# Worked substitutions in a helical minibinder against RecX

The target is the regulatory protein RecX from a Chloroflexota bacterium.

Target sequence: MEHGFLGDQTFAEHYVRRRSRSLGPLAISAELAARGVDRETAERALERLDPHKQLLAAHRLADRLAGNTRYASYRELLHSVGAKLLRRGFPMNVARAVCEGVWRGTGDTPDP

Starting binder: MKKTKKEARREFLERLMSEFIEWIFELFPPEEIGSGMSEEGRRELERAIRSFFKEIRRALKRL

The two are predicted to dock like this:
């Protein structure tokens, strides 16, 4: 792979940087495909996405979605907030980790 | 080989559906269901299914 479209790669990298503040990589990949960016270019751009920044974006979204809601159980939180994270294109492992963090942050652990 | 907007969106939806199904069985394993699910458990499962269906519907609107 000696040559690519410099415009396409630069476009994809900037697109990923902007969108990753509020959207997960699976959804960004679909958006790039819809804009005509080939799969390899999209994958290269997404590989540059910092996993830490991905977790932060997912957590900000989860906090916004949860708001002041008190969930009756962890399973309720998971299928409510977690489902929305998955729809936004965050991988399942990221969505699960974020929901676990939000649940613990509600402070209702039975055993300190 | 060209991938259309429609194909990219269909692939995303199929992945989302697969992830929801996997998550349902993780949260509500067959042993729990087969051992006589409580009324509260049934309601929780129903809410989870409705929640996932709502998110599928939202994803479809963006197609």
């Amino acid at each position: 792979m000696e040559h690519g479209f410099l415009g396409d790669q630069t476009f994809a990298e900037h697109y990923v940087r902007r969108r990753s503040r509020s959207l997960g990589p699976l959804a960004i990949s679909a958006e790039l495909a819809a804009r005509g960016v080939d799969r390899e270019t999209a994958e290269r751009a997404l590989e540059r996405l910092d996993p830490h920044k991905q977790l932060l974006a997912a957590h900000r979204l989860a906090d916004r979605l949860a708001g002041n809601t008190r969930y009756a159980s962890y399973r309720e939180l998971l299928h409510s907030v977690g489902a929305k994270l998955l729809r936004r294109g965050f991988p399942m492992n990221v969505a699960r980790a974020v929901c676990e963090g939000v649940w613990r942050g509600t402070g209702d652990t039975p055993d300190p | 080989m060209k991938k259309t907007k429609k194909e990219a969106r269909r692939e995303f939806l199929e992945r989302l559906m697969s992830e929801f199904i996997e998550w349902i069985f993780e949260l509500f394993p067959p042993e729990e269901i087969g051992s006589g699910m409580s009324e509260e458990g049934r309601r929780e499962l129903e809410r989870a299914i409705r929640s996932f269906f709502k998110e599928i519907r939202r994803a479809l609107k963006r197609l």

All structures and verdicts below are computed, not measured: each candidate is judged on a modelled complex and on how its interface scores.

1. The starting design is the first incumbent. What follows from A48I + S51E + R58G on the binder's third helix? Ala48 packs on the target's His79, the Ser51 side chain hydrogen-bonds to the backbone of His79, and Arg58 lies along the target's Arg87 despite the like charge. The candidate ranks far worse in silico, and the incumbent stays. No trustworthy arrangement is predicted, so the new contacts are unknown. Perhaps the larger side chains at 48 and 51 crowd the surface around His79.

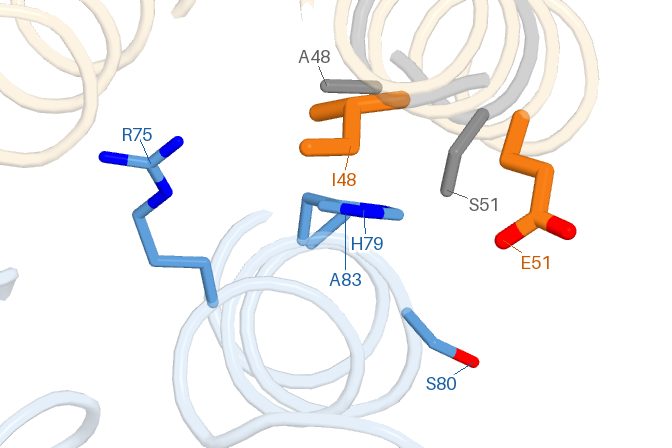
Close-up of A48I and S51E laid onto the earlier design's pose, with the old side chains gray, the new ones orange and the target's Arg75, His79, Ser80 and Ala83 blue. Here and below, any dashes link polar atoms that lie close in one sampled model; the text follows the consensus of the predictions, so the two can differ.

2. How does the interface respond to F12E + R47L + R58K? The binder's Phe12, on helix 1, packs against the target's Leu26, Ala27, Ala30 and Gly89. Arg47 forms a salt bridge with the target's Glu76, and Arg58 packs on Arg87. This candidate underperforms the incumbent in silico by a wide margin, so nothing is carried forward. The model settles on no reliable pose. One likely contributor is the negative charge that Glu12 would bring to a mostly nonpolar patch.

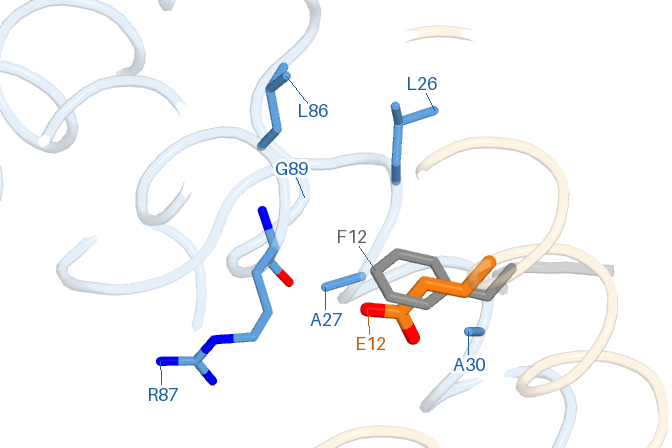
Close-up of F12E laid onto the earlier design's pose, with the target's Leu26, Ala27, Ala30, Leu86, Arg87 and Gly89.

3. Can the binder take L27K + S51N? Leu27, near the end of helix 1, packs on the target's Leu78, while its backbone hydrogen-bonds to Arg75. Ser51 again offers its side chain to the backbone of His79. The pair is predicted to impair binding severely, and the incumbent is kept. Its placement on the target is too uncertain to read contacts from. Lys27 would set a positive charge near the target's Arg75, which may be part of the trouble.

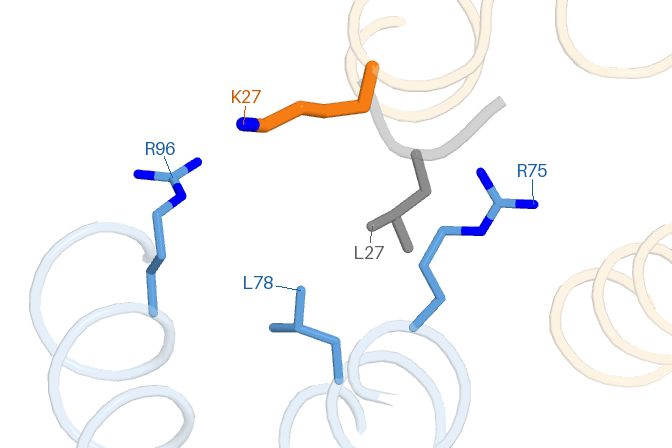
Close-up of L27K laid onto the earlier design's pose, with the target's Arg75, Leu78 and Arg96.

4. What if the charge at position 27 is negative instead, in K5I + L27E + F52I? Lys5 packs on the target's Ala34, Leu27 has the contacts just described, and Phe52 on helix 3 packs on His79 and Ala83. The candidate ranks worse, though not drastically so, and the incumbent remains. The binder is now modelled in a different pose, in which none of the three new residues keeps a steady target contact. Losing nonpolar surface at Leu27 and aromatic surface at Phe52 could loosen the original placement, but the trial cannot separate them.

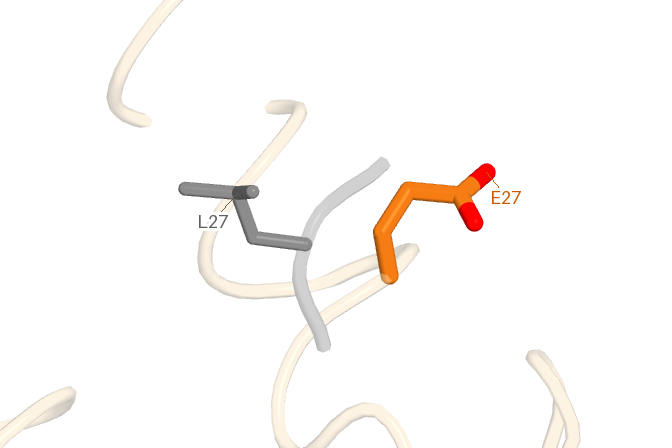
Close-up of L27E with the old binder laid onto the new pose; no target residue is close enough to be drawn.

5. Consider L16R + E22M + R58E, which moves charge around on two helices. Leu16 packs on the target's Leu86 and Arg87, Glu22 packs on Met92, and Arg58 rests on Arg87. How does the trade come out? Far worse than the incumbent in silico, which therefore stands. No contacts can be assigned with confidence. Arg16 would replace a nonpolar side chain with a positive one beside Arg87, and that repulsion may outweigh any benefit from Glu58.

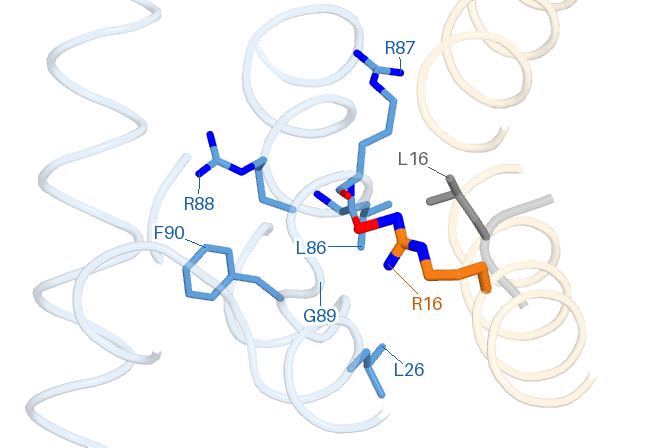
Close-up of L16R, with the target's Leu26, Leu86, Arg87, Arg88, Gly89 and Phe90.

6. Is one aromatic ring as good as another at position 23? The candidate is W23Y + A48V. Trp23 packs on the target's Leu78, Gly82, Leu86, Met92 and Ala95, a broad nonpolar stretch, and Ala48 packs on His79. It ranks worse, and the incumbent holds its place. The predicted complex is not firm enough to show what Tyr23 or Val48 touches. Tyrosine is smaller than tryptophan and probably covers less of that stretch, although Val48 may share the blame.

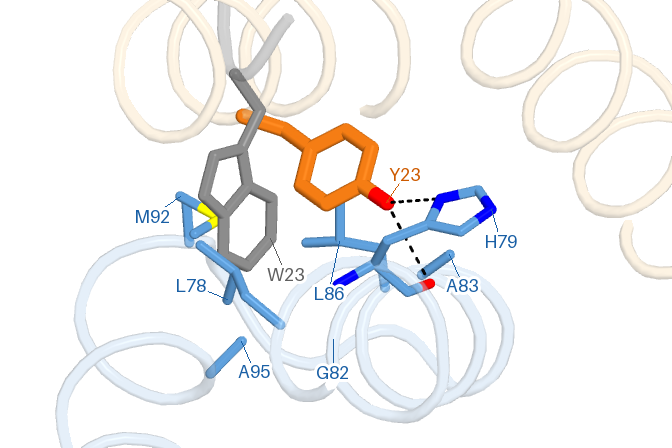
Close-up of W23Y, with the target's Leu78, His79, Gly82, Ala83, Leu86, Met92 and Ala95.

7. What do E22V + F28W do? Glu22 packs on the target's Met92, and Phe28, in the loop after helix 1, packs on Arg75. The first substitution swaps a charged side chain for a shorter nonpolar one; the second enlarges an aromatic one. Predicted binding drops sharply, and the incumbent is unchanged. With no dependable pose, the cause stays open; Val22 may simply be too short to cover Met92 as Glu22 does.

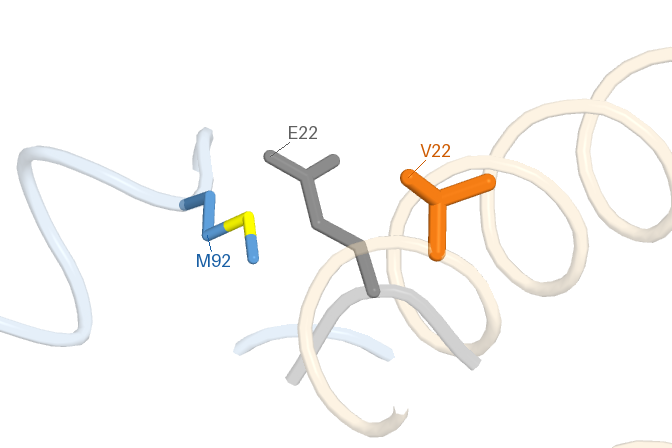
Close-up of E22V laid onto the earlier design's pose, with the target's Met92.

8. Are the negative charges at 22 and 44 needed? E22Q + E44M removes both. Glu22 packs on the target's Met92. Glu44, on helix 3, hydrogen-bonds to Ser73 and pairs with Arg75, but also sits near the like-charged Glu76. The candidate outperforms the incumbent in silico and replaces it. Gln22 still packs on Met92 and Met44 still packs on Arg75. Elsewhere, the binder's Glu19 gains contacts with Leu26 and Pro91 and a side-chain hydrogen bond to the backbone of Met92, while Leu16 loses its packing on Leu86 and Arg87, and Trp23 its packing on Gly82. Relief from the repulsion near Glu76 may help, but the two substitutions are not tested apart.

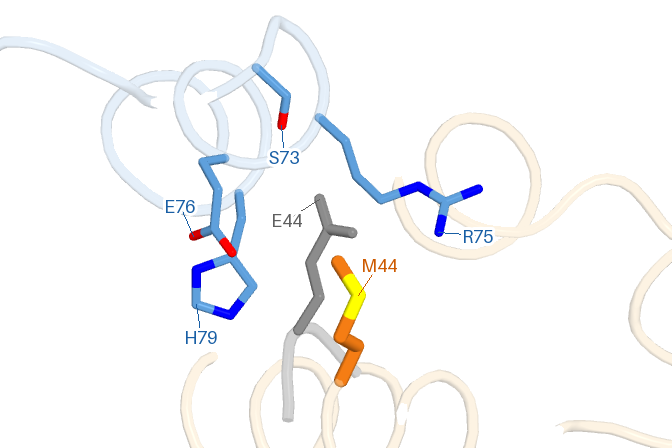
Close-up of E44M, with the target's Ser73, Arg75, Glu76 and His79.

9. How much does the side chain of Leu27 matter, if its backbone can stay where it is? L27G + R62K puts this to the incumbent that now carries Gln22 and Met44. Leu27 packs on the target's Arg75, Leu78 and His79, and Arg62 lies near the like-charged Arg87 and Arg88. The candidate ranks far worse and is dropped. Gly27 keeps the backbone hydrogen bond to Arg75 but loses all the packing, and Lys62 has no steady contact. Glu19 also loses its hydrogen bond to Met92, even as Leu16 regains Leu86 and Arg87. The missing nonpolar side chain at 27 is a plausible cause.

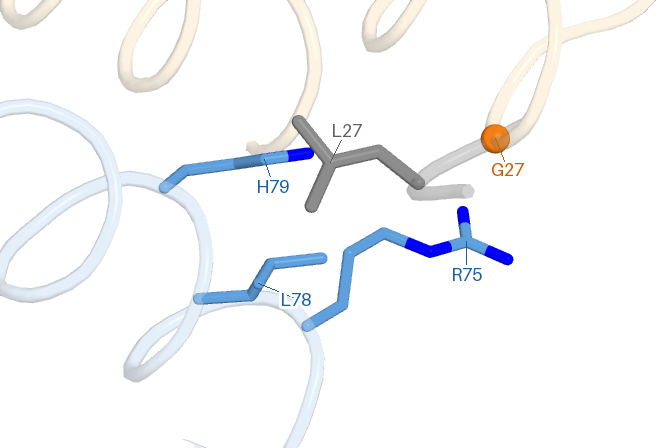
Close-up of L27G, with the target's Arg75, Leu78 and His79.

10. What becomes of the contacts around the target's Arg87 under F12Q + E55I + R58F? Glu55 packs on Ala83 and forms a salt bridge with Arg87, on which Arg58 also packs. Phe12, at the other end of the interface, covers Leu26, Ala27 and Ala30. In silico the candidate falls far below the incumbent, which is retained. No pose is convincing enough to describe. Ile55 cannot pair with Arg87's charge, which may cost more than removing Arg58's like charge gains; polar Gln12 is another suspect.

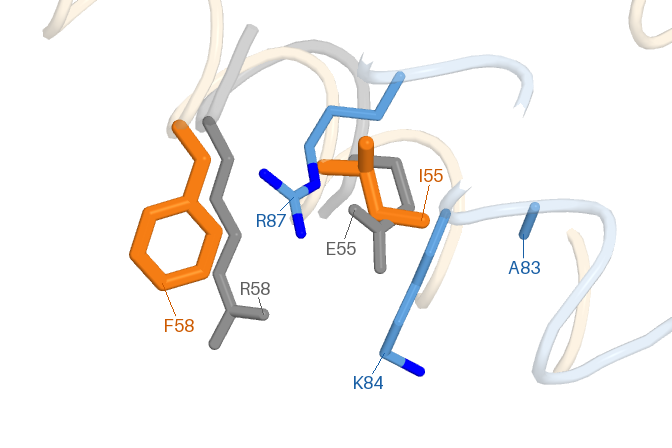
Close-up of E55I and R58F laid onto the earlier design's pose, with the target's Ala83, Lys84 and Arg87.

11. Suppose position 44 goes back to glutamate, in R15E + L27G + M44E. Arg15 only grazes the target's Leu26, Leu27 packs on Arg75, Leu78 and His79, and Met44 packs on Arg75. Does the combination hold up? It is predicted to impair binding greatly, leaving the incumbent in place. The complex is not modelled with confidence. Loss of the Leu27 side chain again offers a reasonable explanation, though Glu44 would also return a negative charge to the neighborhood of Glu76.

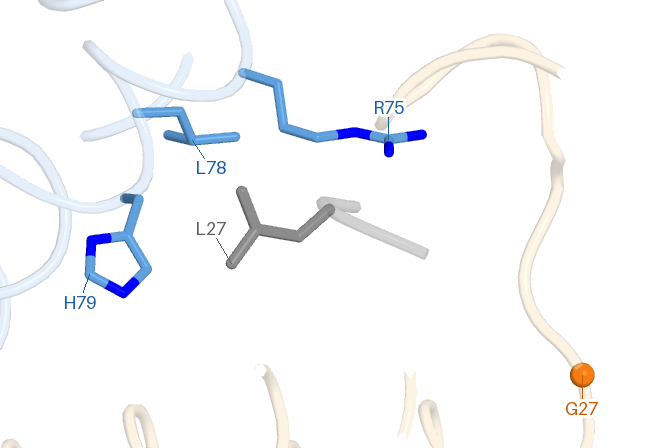
Close-up of L27G laid onto the earlier design's pose, with the target's Arg75, Leu78 and His79.

12. Can substitutions at the margin of the interface matter? M1K + K5L + E11L tests residues with little to lose: Met1 and Glu11 have no steady target contact, and Lys5 only brushes Ala34. The candidate ranks far better and becomes the incumbent. Yet Leu5 still only brushes Ala34, and Lys1 and Leu11 still touch nothing steadily. Elsewhere, Ala59 now packs on the target's Arg87, and the binder's Lys3 no longer sits near the like-charged Arg39. These small shifts do not explain so large a gain, and no single substitution can claim it.

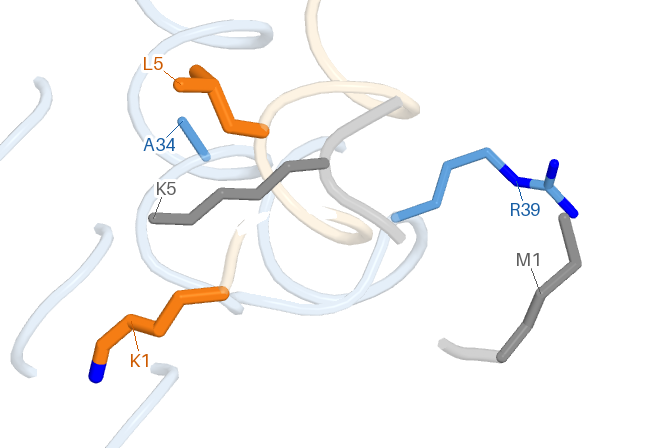
Close-up of M1K and K5L, with the target's Ala34 and Arg39.

13. Will other nonpolar side chains serve as well in F20I + L27V + L63I? Phe20 packs on the target's Ala83 and Leu86, Leu27 on Arg75, Leu78 and His79, and Leu63, at the binder's end, on Ala30, Glu31 and Ala34. This candidate underperforms the incumbent by a large margin in silico and goes no further. Ile20 has no steady contact. Val27 keeps the backbone hydrogen bond and its packing on Leu78 and His79 but loses Arg75, and Ile63 keeps only Ala30. The loss of Phe20's aromatic surface is the plainest change, though not an isolated one.

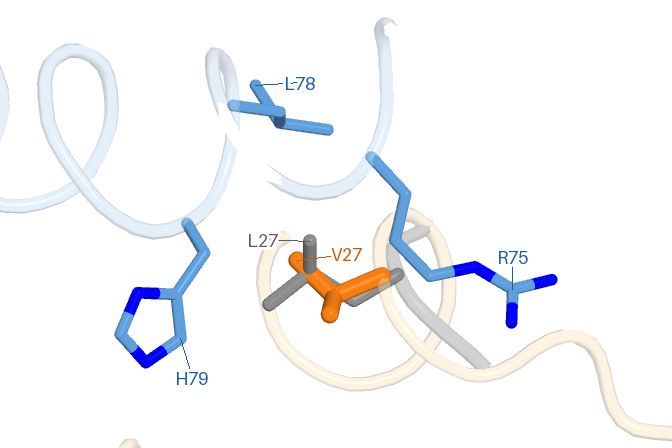
Close-up of L27V, with the target's Arg75, Leu78 and His79.

14. What is the effect of trimming three side chains, F12L + L16V + E32D? Phe12 covers the target's Leu26, Ala27 and Ala30, Leu16 lightly touches Leu86, and Glu32, on helix 2, forms a salt bridge with Arg75. Predicted binding is much poorer, so the incumbent continues. Where the new side chains would sit is unclear. Each is smaller than the one it replaces, and the lost reach or coverage may add up.

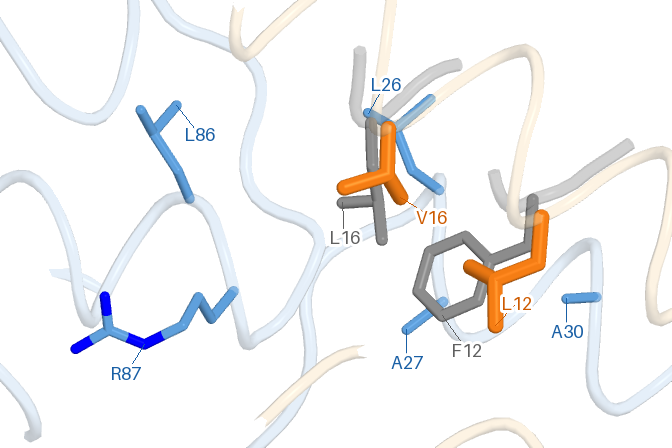
Close-up of F12L and L16V, with the target's Leu26, Ala27, Ala30, Leu86 and Arg87.

15. If glutamine suits position 22, does it also suit 26 and 32? The candidate is E26Q + E32Q + A59L. Glu26 packs on Leu78, Met92 and Arg96 and forms a salt bridge with Arg96, though it lies near the like-charged Glu100. Glu32 pairs with Arg75, and Ala59 packs on Arg87. It ranks far worse, and the incumbent survives. No firm pose emerges. Unlike Glu22, these two glutamates have salt bridges to lose, which is a likely reason; the bulkier Leu59 remains a possible one.

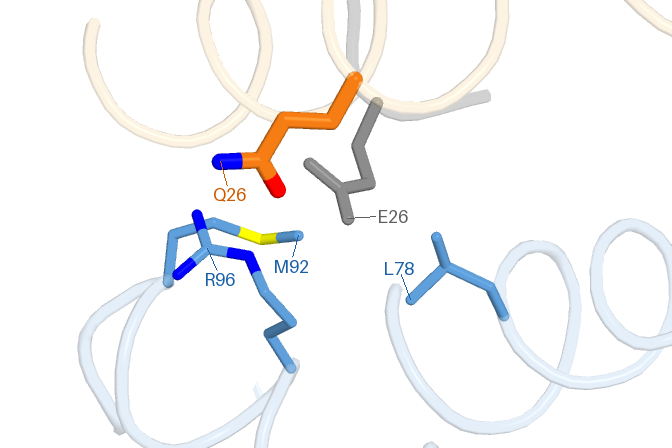
Close-up of E26Q laid onto the earlier design's pose, with the target's Leu78, Met92 and Arg96.

16. Could a greasier face on helix 1 serve the binder, as in F12M + L16Y + E19M? Phe12 packs on Leu26, Ala27 and Ala30, and Leu16 just reaches Leu86. Glu19 packs on Leu26, Leu86 and Pro91, and its side chain hydrogen-bonds to the backbone of Met92. The answer is a steep fall in the predicted ranking, with no change of incumbent. The modelled contacts are too unsure to list. Met19 could not make the hydrogen bond that Glu19 makes, which probably hurts.

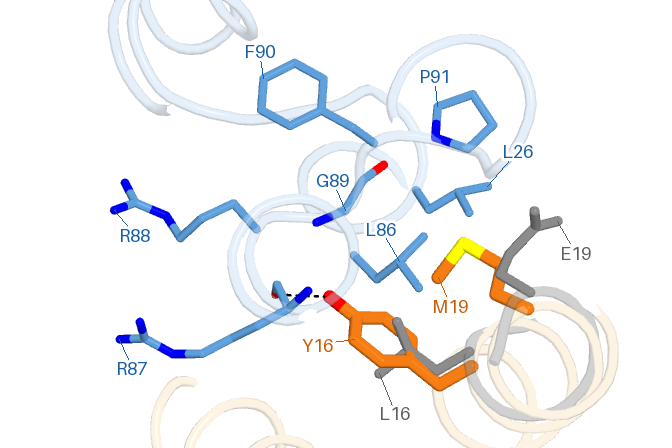
Close-up of L16Y and E19M, with the target's Leu26, Leu86, Arg87, Arg88, Gly89, Phe90 and Pro91.

17. How tightly specified are positions 8, 12 and 27? A8E + F12M + L27I changes all three. Ala8 packs on the target's Ala33 and Ala34, Phe12 on Leu26, Ala27 and Ala30, and Leu27 on Arg75, Leu78 and His79. In silico the candidate is far inferior to the incumbent, which is kept. No settled pose is available. Glu8 would place a large, charged side chain against two alanines, a probable source of strain, but Met12 and Ile27 are not cleared.

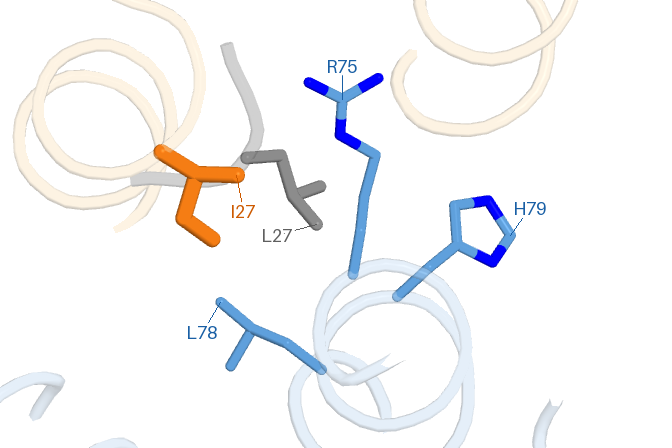
Close-up of L27I laid onto the earlier design's pose, with the target's Arg75, Leu78 and His79.

18. What happens around the target's Arg75 with L27R + F28N? Leu27 packs there as well as on Leu78 and His79, and Phe28 packs on Arg75 from the loop. The pair ranks far worse, and the incumbent is untouched. The prediction gives no reliable contacts for either new residue. Arg27 would bring like charge toward Arg75, while Asn28 would give up an aromatic surface; either could contribute.

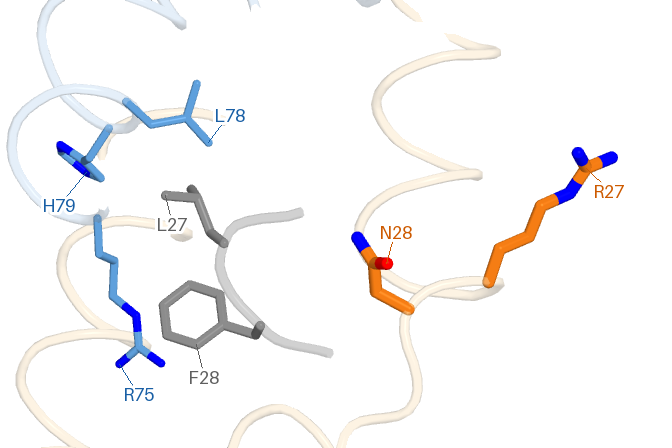
Close-up of L27R and F28N laid onto the earlier design's pose, with the target's Arg75, Leu78 and His79.

19. Do gentler exchanges fare differently? T4Y + F28Y + R47K adds an aromatic ring at 4, keeps one at 28 and keeps the positive charge at 47. Thr4 packs on Ala34, Phe28 on Arg75, and Arg47 forms a salt bridge with Glu76. The candidate ranks worse, by a moderate step, and the incumbent stays. Tyr4 gains Gly36 beside Ala34, and Tyr28 still packs on Arg75. Lys47, however, loses the salt bridge and merely skims His79, while Met44 loses its packing on Arg75. The lost charge pair is the likeliest cost.

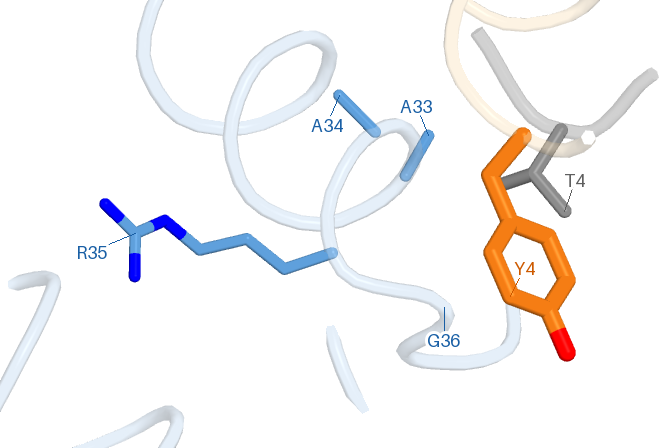
Close-up of T4Y, with the target's Ala33, Ala34, Arg35 and Gly36.

The overall best is therefore the candidate with M1K + K5L + E11L added to E22Q + E44M, predicted to be far better than the starting design.

Final binder: KKKTLKEARRLFLERLMSEFIQWIFELFPPEEIGSGMSEEGRRMLERAIRSFFKEIRRALKRL

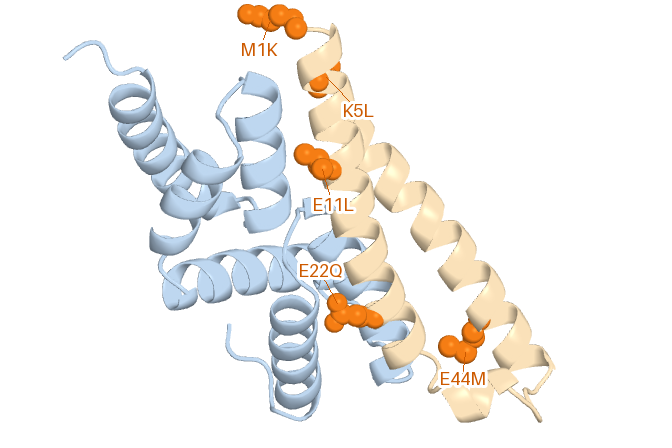
The whole final complex, with the target pale blue, the binder pale orange and the side chains that differ from the start shown as orange spheres.

What, then, does this target want from a binder? The predictions favor a nonpolar, partly aromatic face on helix 1. Phe12 covers Leu26, Ala27 and Ala30; Phe20 and Trp23 cover the surface around Ala83 and Leu86; and Leu27 packs on Arg75, Leu78 and His79. At 27, charged residues, glycine, valine and isoleucine all appear only in losing candidates, so leucine looks like the safe choice. At 12, even leucine and methionine do, which hints that the aromatic ring matters. Small Ala8 suits the ground beside Ala33 and Ala34.

Around that face, the predictions favor charge placed where it has a partner: Glu26 toward Arg96, Glu32 toward Arg75, Glu55 toward Arg87 and Arg47 toward Glu76. Glu19 and Ser51 are best left able to hydrogen-bond near Met92 and His79. Where a glutamate has no salt bridge, as at 22, glutamine is acceptable, and methionine at 44 avoids a clash of charge with Glu76.

What to avoid is added positive charge near Arg75 or Arg87, charge or polarity in the Phe12 patch, and extra bulk at Ala48. Arg58 is best left alone, since every replacement tried there sits in a losing candidate. Most of these substitutions were tested in company, so each lesson is a leaning, not a proof. The gain from positions 1, 5 and 11 is a reminder that residues with little target contact can still matter, for reasons the contacts do not show.